# Tuning a nanobody against an Xcc1710-like domain

The starting design was a 120-residue nanobody (VHH) set against an Xcc1710-like domain-containing protein from a Pseudomonadota bacterium. Every structure and outcome described here was predicted by computation, and none was measured.

Target sequence: MKLHEHIQRHMNLVSRYGPAGIEVNGMNHARPLILAPGFIHADWIAGPEQLTPESLAPLWPLDPRVVLVGATGVAVAGLKSLRSFLATRQVALEVMDLGAACRTYNVLAQEERQVVALLFPS

Starting binder: DVQLVESGGGLVQPGGSLRLSCAASGDISGVIIQGWYRQAPGKQRELVATIRGSGITYYADSVKGRFTISRDNAKNTVYLQMNSLRPEDTAVYYCNAAIDLSPDEMELYWGQGTLVTVSS

Co-folded model of the target and the binder:
Amino acid sequence: MKLHEHIQRHMNLVSRYGPAGIEVNGMNHARPLILAPGFIHADWIAGPEQLTPESLAPLWPLDPRVVLVGATGVAVAGLKSLRSFLATRQVALEVMDLGAACRTYNVLAQEERQVVALLFPS
Amino acid sequence: DVQLVESGGGLVQPGGSLRLSCAASGDISGVIIQGWYRQAPGKQRELVATIRGSGITYYADSVKGRFTISRDNAKNTVYLQMNSLRPEDTAVYYCNAAIDLSPDEMELYWGQGTLVTVSS
């Protein structure tokens, strides 16, 4: 019995967001992260202007159907090529403020939708 | 500021029923979604059911048709009615609530859990 009991897995949910950042699993994140119900990747790119199909490589094993981009003041034009790329994989891209992304992520994750959030705290 | 307290757990025979309550104190006017989760010994915490502030519900496949989530806004209480209970439903049940504190702040609150044991 040395299997699943010592490797505890749980659904990742945003437990708090605010001026200090985004809290997940008791840890506050003041830097960009990739968040999914079973996956979290911090220390990623520096901001949404650096999003590329290459930077999204960690997402593909997660088999997302919806990708949320949460950032304050994000430039929509910088995301057009990414939206087109994701569309070729039948993945929807939704761009919104950070708070909206955290709230939408929690709802979709709790409803077992295949969601990945790309969150850019300030 | 918000606290969630579960109650209603206990020992019940297979095929029996139990109703769990999750009473909230504090200001919950900003509720986005509330839910019930469970964790059996040696297993990860899993979703059971959710209810949005709008009243839209969602159920995990393992409990569909047997469990019902509901909310009584006058009592600030969310219920989980559990029917046709099976030994595999044995777990500690936790409620949670995601609540908007302001336009720029949200917090997810968890209760302490209530034990449900289903055995003959």
């Amino acid at each position: 019995m040395k299997l699943h009991e010592h490797i505890q897995r749980h659904m990742n949910l945003v437990s708090r967001y605010g001026p200090a950042g985004i809290e997940v699993n008791g840890m506050n994140h003041a830097r960009p992260l990739i968040l999914a119900p079973g996956f979290i990747h911090a220390d990623w790119i520096a901001g949404p202007e650096q999003l590329t199909p290459e930077s999204l490589a960690p997402l593909w094993p997660l088999d997302p159907r919806v990708v949320l981009v949460g950032a304050t003041g994000v430039a929509v034009a910088g995301l057009k090529s990414l939206r087109s790329f994701l569309a070729t994989r039948q993945v929807a891209l939704e761009v919104m403020d950070l708070g909206a992304a955290c709230r939408t992520y929690n709802v979709l994750a709790q409803e077992e939708r295949q969601v990945v959030a790309l969150l850019f705290p300030s | 500021d918000v606290q969630l307290v579960e109650s209603g757990g206990g020992l019940v025979q297979p095929g029996g029923s139990l109703r769990l309550s999750c009473a909230a104190s504090g200001d919950i006017s900003g509720v986005i979604i509330q839910g019930w989760y469970r964790q059996a010994p040696g297993k990860q915490r899993e979703l059971v059911a959710t209810i949005r502030g709008s009243g839209i519900t969602y159920y995990a496949d393992s409990v569909k048709g047997r469990f019902t989530i509901s909310r009584d806004n006058a009592k600030n209480t969310v219920y989980l009615q559990m029917n046709s209970l099976r030994p595999e439903d044995t777990a500690v049940y936790y409620c949670n609530a995601a609540i908007d504190l302001s336009p720029d702040e949200m917090e997810l609150y968890w209760g302490q859990g209530t034990l449900v044991t289903v055995s003959s």

Residues are numbered sequentially along each chain, without an antibody numbering scheme.

The binder covered two features of the target. Its CDR3 ran alongside a strand, with binder M106 and L108 making backbone hydrogen bonds to target Y17 and S15, and binder E107 forming a salt bridge with target R16. The second feature was a helix and the loop after it, from target R103 to E112. Here the binder contributed I32 and I33 from CDR1, T50, R52 and Y58 from CDR2, D100 from CDR3, and framework residues Y37 and L47.

All substitutions were in the binder. Each mutant was made from, and compared with, the best design up to that point, called the baseline.

## 1. Y58A

Y58, in CDR2, lay against target E111 and E112 and hydrogen-bonded to E112. Compared with the baseline, Y58A produced looser predicted binding. The mutant could not be placed reliably on the target. Alanine has neither a ring to cover the glutamates nor a side-chain hydrogen-bond donor, and either loss may have mattered.

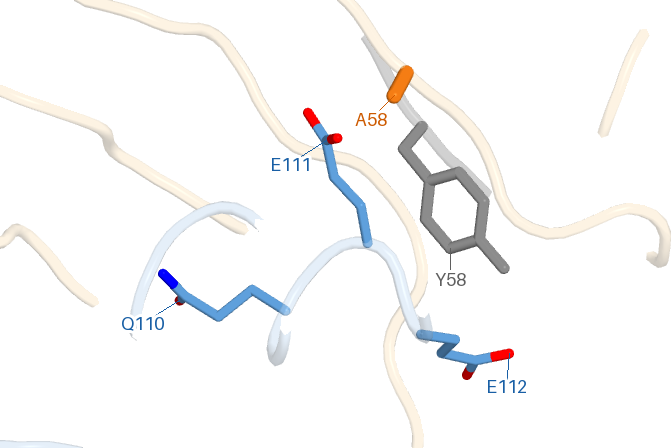
Y58A beside target Q110, E111 and E112, with the old side chain in gray, the new one in orange and target residues in blue. The close-ups each come from a single predicted structure, whose polar contacts are dashed; the text goes by what most predictions agree on, which may be fewer bonds.

## 2. D104E

D104, in CDR3, only grazed target Y17 and G18. Carrying D104E, the binder formed a weaker predicted interaction than the baseline, and its position became uncertain. The charge was unchanged, so the extra methylene may have suited the loop poorly. The faint original contacts do not explain the result.

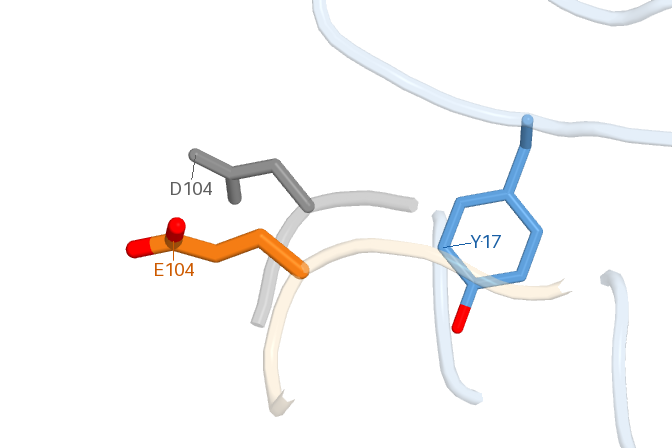
D104E near target Y17.

## 3. D104L

D104L put a hydrophobic side chain at the same site on the fringe of target Y17 and G18. Predicted binding was diminished, and no dependable arrangement emerged. Since both a charged and a nonpolar replacement fared worse, the short, polar aspartate may have helped shape CDR3.

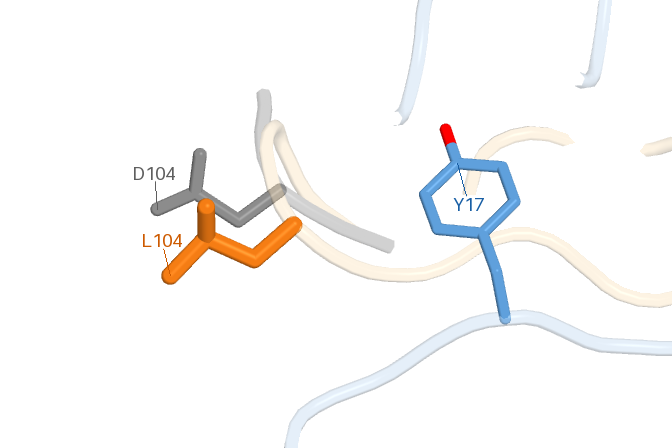
D104L near target Y17.

## 4. E107D

Binder E107, in CDR3, formed the salt bridge with target R16. Following E107D, the binder was predicted to bind more weakly. Its placement was too doubtful to assign contacts. Aspartate keeps the charge but is one carbon shorter, and with the neighboring backbone paired to the target strand, it may have been unable to reach the arginine.

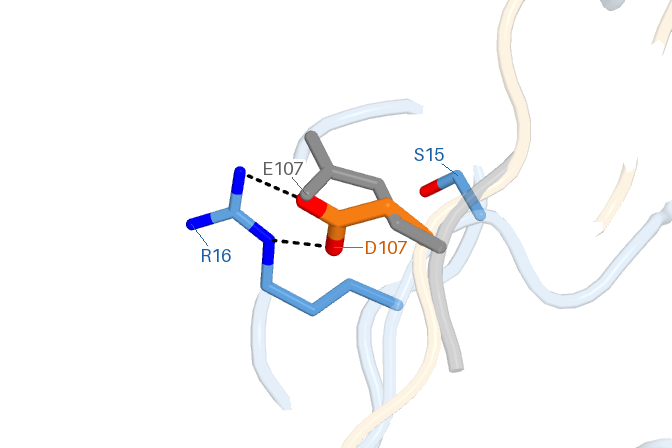
E107D beside target S15 and R16.

## 5. N96W

N96, at the base of CDR3, made marginal contact with target L13 and Q110. With N96W, the binder was expected to grip the target worse. No trustworthy complex resulted. Light contact need not mean spare room, and the large indole may have crowded the space between the two proteins.

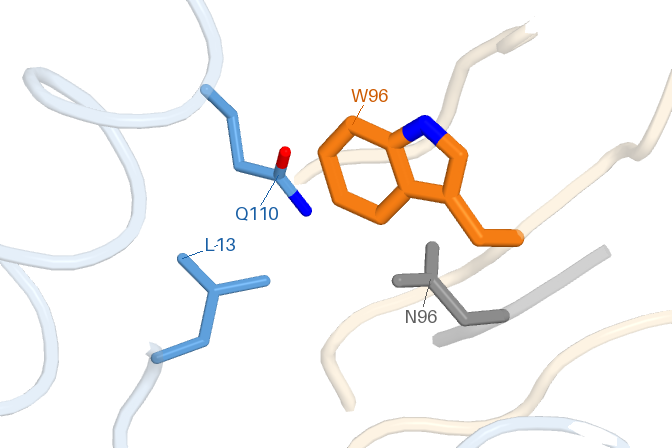
N96W with target L13 and Q110.

## 6. R52G

R52, in CDR2, rested on target V107 and formed a salt bridge with E111. In terms of predicted binding, R52G was a step backward from the baseline. The binder's location on the target was left unresolved. Glycine removes the whole side chain and makes the backbone more flexible, so the likely cost cannot be assigned to charge alone.

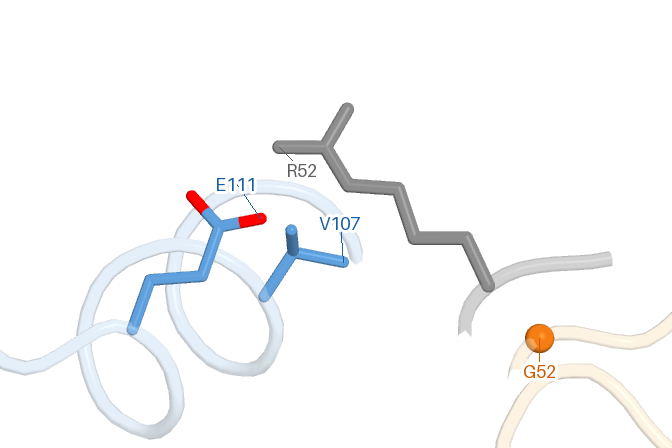
R52G opposite target V107 and E111.

## 7. I33L

I33, in CDR1, sat against target V107 and Q110 on the helix. Compared with the baseline, I33L gave looser predicted binding, with no well-defined fit. Leucine is the same size as isoleucine but branches one carbon farther out, which suggests that shape mattered here as well as hydrophobicity.

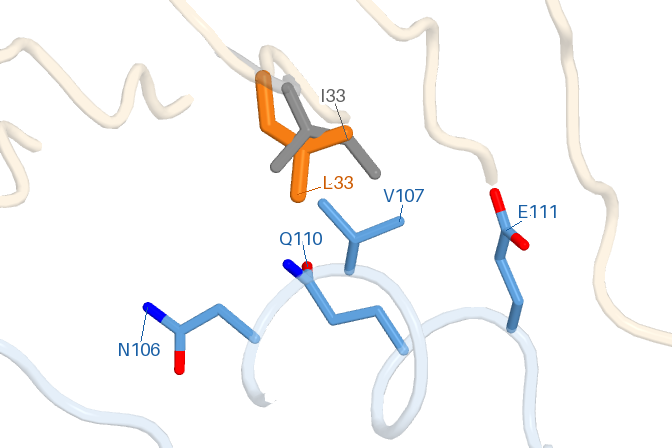
I33L among target N106, V107, Q110 and E111.

## 8. P103N

Binder P103, in CDR3, just brushed target Y17 and R103. Carrying P103N, the binder formed a far stronger predicted interaction, and this mutant became the baseline.

The asparagine had no lasting contact with the target, but binder E105 now lay against target G18. Proline restricts backbone angles and lacks an amide hydrogen, so removing it may have let CDR3 settle better along the strand. The benefit appeared to be indirect.

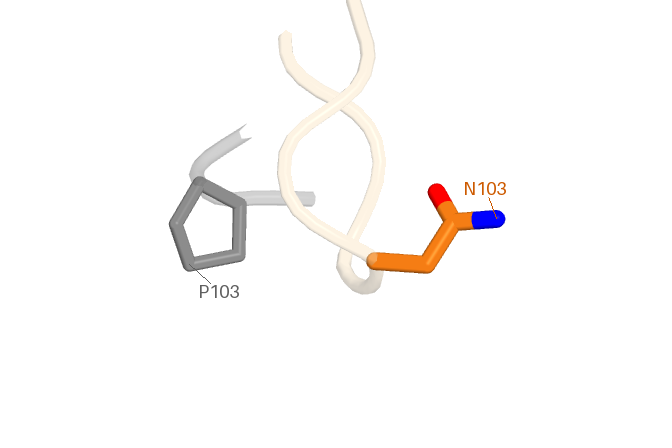
P103N, with the old binder laid onto the new pose and no target residue close enough to be drawn.

## 9. Y58S + M106I

Y58 still touched target E111 and hydrogen-bonded to E112. Binder M106, in CDR3, now rested against target V14 and R103 while keeping its backbone hydrogen bond to Y17. With Y58S + M106I, predicted binding was greatly diminished.

The mutant lacked a credible placement. Serine removed the ring, as alanine had, and the branched isoleucine may have fitted poorly where flexible methionine had lain. Their separate effects could not be told apart.

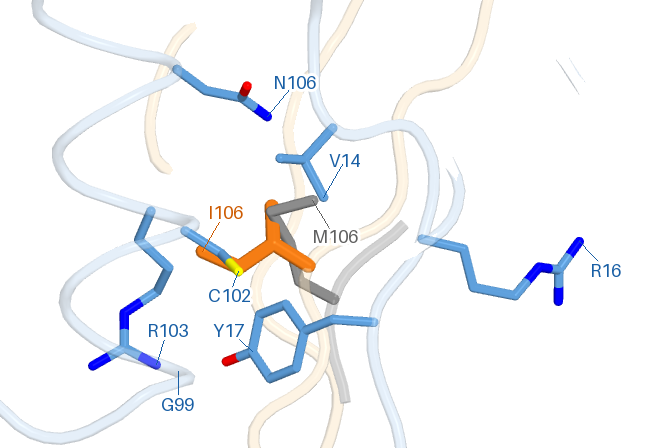
M106I, with the mutant laid onto the earlier design's pose, among target residues including V14, Y17 and R103.

## 10. R52L + A98V

R52 made its contacts with target V107 and E111, while A98, in CDR3, scarcely reached target N106. Following R52L + A98V, the binder was predicted to bind much more weakly.

The modelled complex was too uncertain to interpret. Leucine cannot form a salt bridge, and valine offers no polar partner to an asparagine. Loss of the arginine was a plausible cause, given R52G, but neither substitution was tested alone.

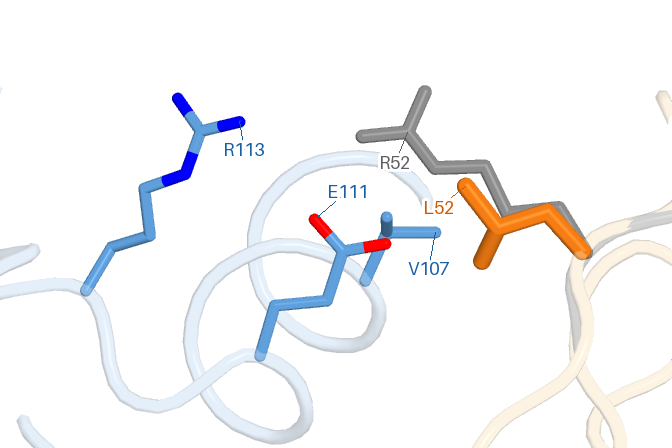
R52L, with the mutant laid onto the earlier design's pose, near target V107, E111 and R113.

## 11. A98D

A98D placed a carboxylate where binder A98 had only skimmed target N106. With it, the binder was expected to grip the target far better, and the substitution joined P103N in the baseline.

D98 nestled against target N106 and hydrogen-bonded to it. An asparagine amide can donate a hydrogen bond to a carboxylate, so the likely explanation is that a short acceptor reached a polar group that alanine had left unused.

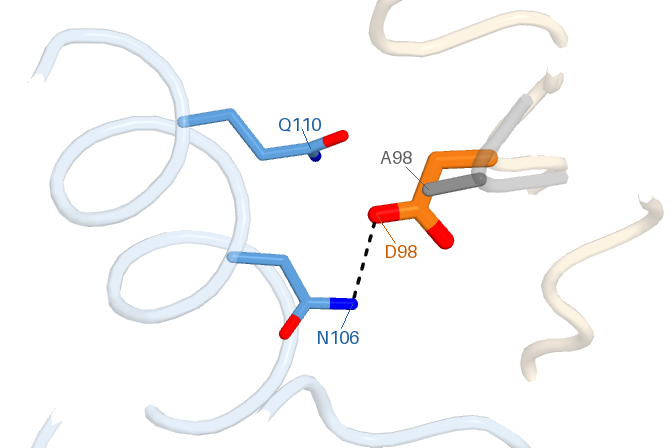
A98D beside target N106 and Q110.

## 12. Y58E

Binder Y58 remained against target E111 and E112, with its hydrogen bond to the latter. In terms of predicted binding, Y58E was a large step backward. No convincing orientation was found. Besides removing the ring, the substitution set a negative charge beside two glutamates, which probably repelled it.

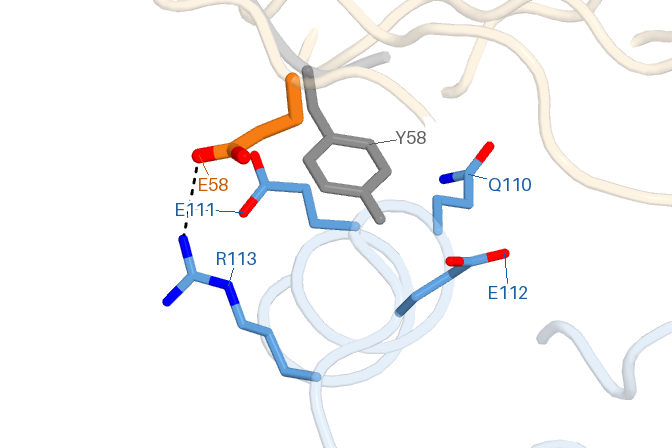
Y58E with target Q110, E111, E112 and R113.

## 13. Y58H + D100L

Y58 contacted the same two target glutamates. D100, in CDR3, leaned on target R103, although their initial salt bridge was no longer present. Compared with the baseline, Y58H + D100L produced tighter predicted binding, and both substitutions were carried forward.

H58 kept the contact with target E111 and the hydrogen bond to E112, and added a hydrogen bond to the backbone of E111. L100 made only glancing contact with target Y17 and R103. Histidine, like tyrosine, is a ring that can donate a hydrogen bond, which may explain why it was accommodated. Neither substitution can be credited individually, because they were made together.

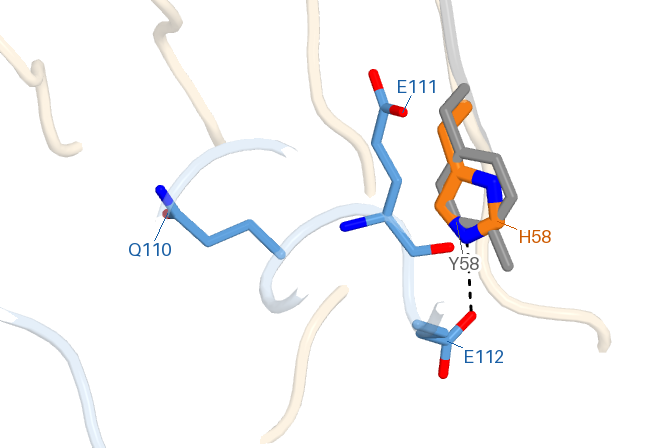
Y58H beside target Q110, E111 and E112.

## 14. N103E

Binder N103, in CDR3, had no persistent partner on the target. Carrying N103E, the binder formed a predicted interaction that roughly matched that of the baseline, so asparagine was retained.

E103 brushed target R103, while contacts were lost between binder E105 and target G18 and between binder M106 and target R103. The similar showing of two polar residues fits the idea that the earlier gain came from removing proline.

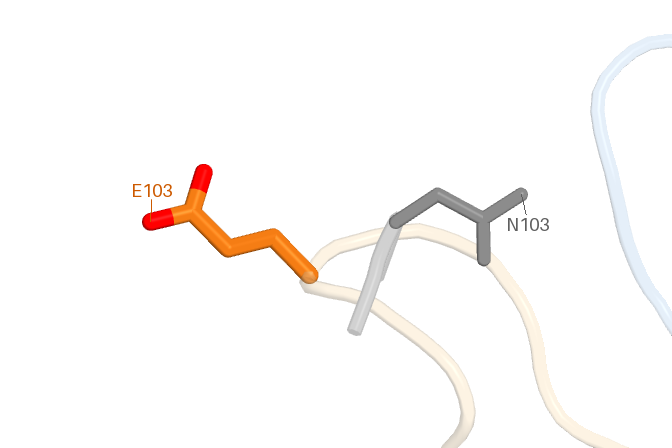
N103E, with the old binder laid onto the new pose and no target residue near enough to be drawn.

## 15. R52K

R52K exchanged one basic residue for another at the CDR2 site touching target V107 and paired with E111. Predicted binding was sharply diminished, and the baseline stood.

K52 kept both interactions, and binder I33 even picked up a contact with target Q110, so the contacts do not explain the loss. Arginine's flat guanidinium group may have offered a geometry that lysine's amine could not reproduce.

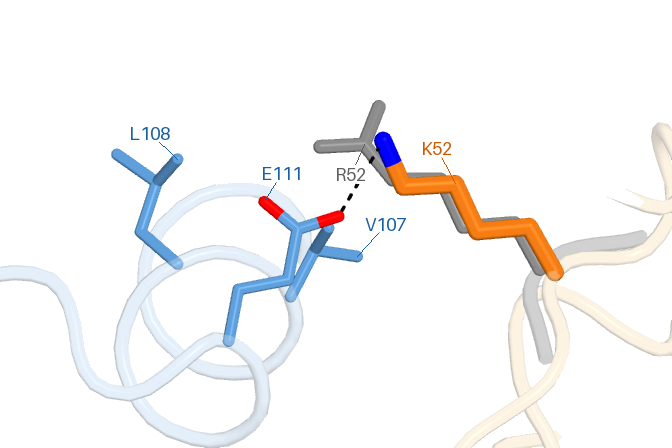
R52K with target V107, L108 and E111.

## The resulting design

The best design overall was mutant 13, which carried Y58H + A98D + D100L + P103N relative to the start. Its predicted binding was far better than that of the starting design, and its interface was modelled with confidence.

Final binder: DVQLVESGGGLVQPGGSLRLSCAASGDISGVIIQGWYRQAPGKQRELVATIRGSGITHYADSVKGRFTISRDNAKNTVYLQMNSLRPEDTAVYYCNADILLSNDEMELYWGQGTLVTVSS

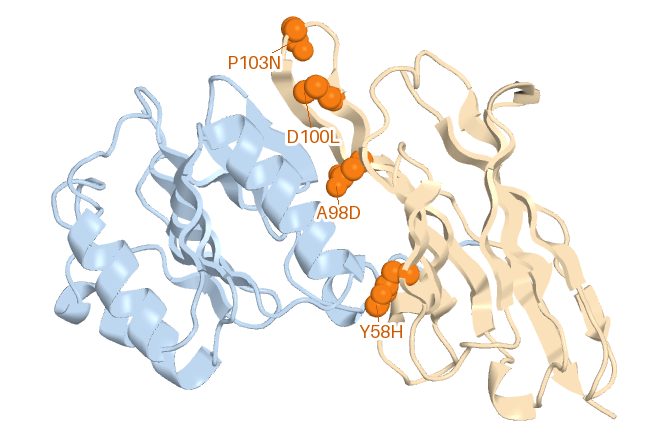
The whole final complex, with the target in pale blue, the binder in pale orange and the side chains that differ from the start as orange spheres.

## What this target wants from a binder

Along the target helix, the predictions favored a short acceptor at binder position 98. In the final model, D98 hydrogen-bonded to target N106 and Q110, and binder Y37 and N96 also bonded to Q110. Target V107 was best served by isoleucine at binder position 33 and arginine at 52, the latter also pairing with target E111. At binder position 58, facing target E111 and E112, they favored a ring able to donate a hydrogen bond, either tyrosine or histidine.

Along the target strand, the favored designs kept the backbone pairing through binder M106 and L108, with a full-length glutamate at 107 to reach target R16. In the adjoining CDR3 loop they had aspartate at 104 and a polar residue, asparagine or glutamate, at 103.

The predictions argued against proline at binder position 103, great bulk at 96, and a small or acidic residue at 58. They also discouraged treating similar side chains as interchangeable, since I33L, R52K, D104E and E107D all weakened predicted binding.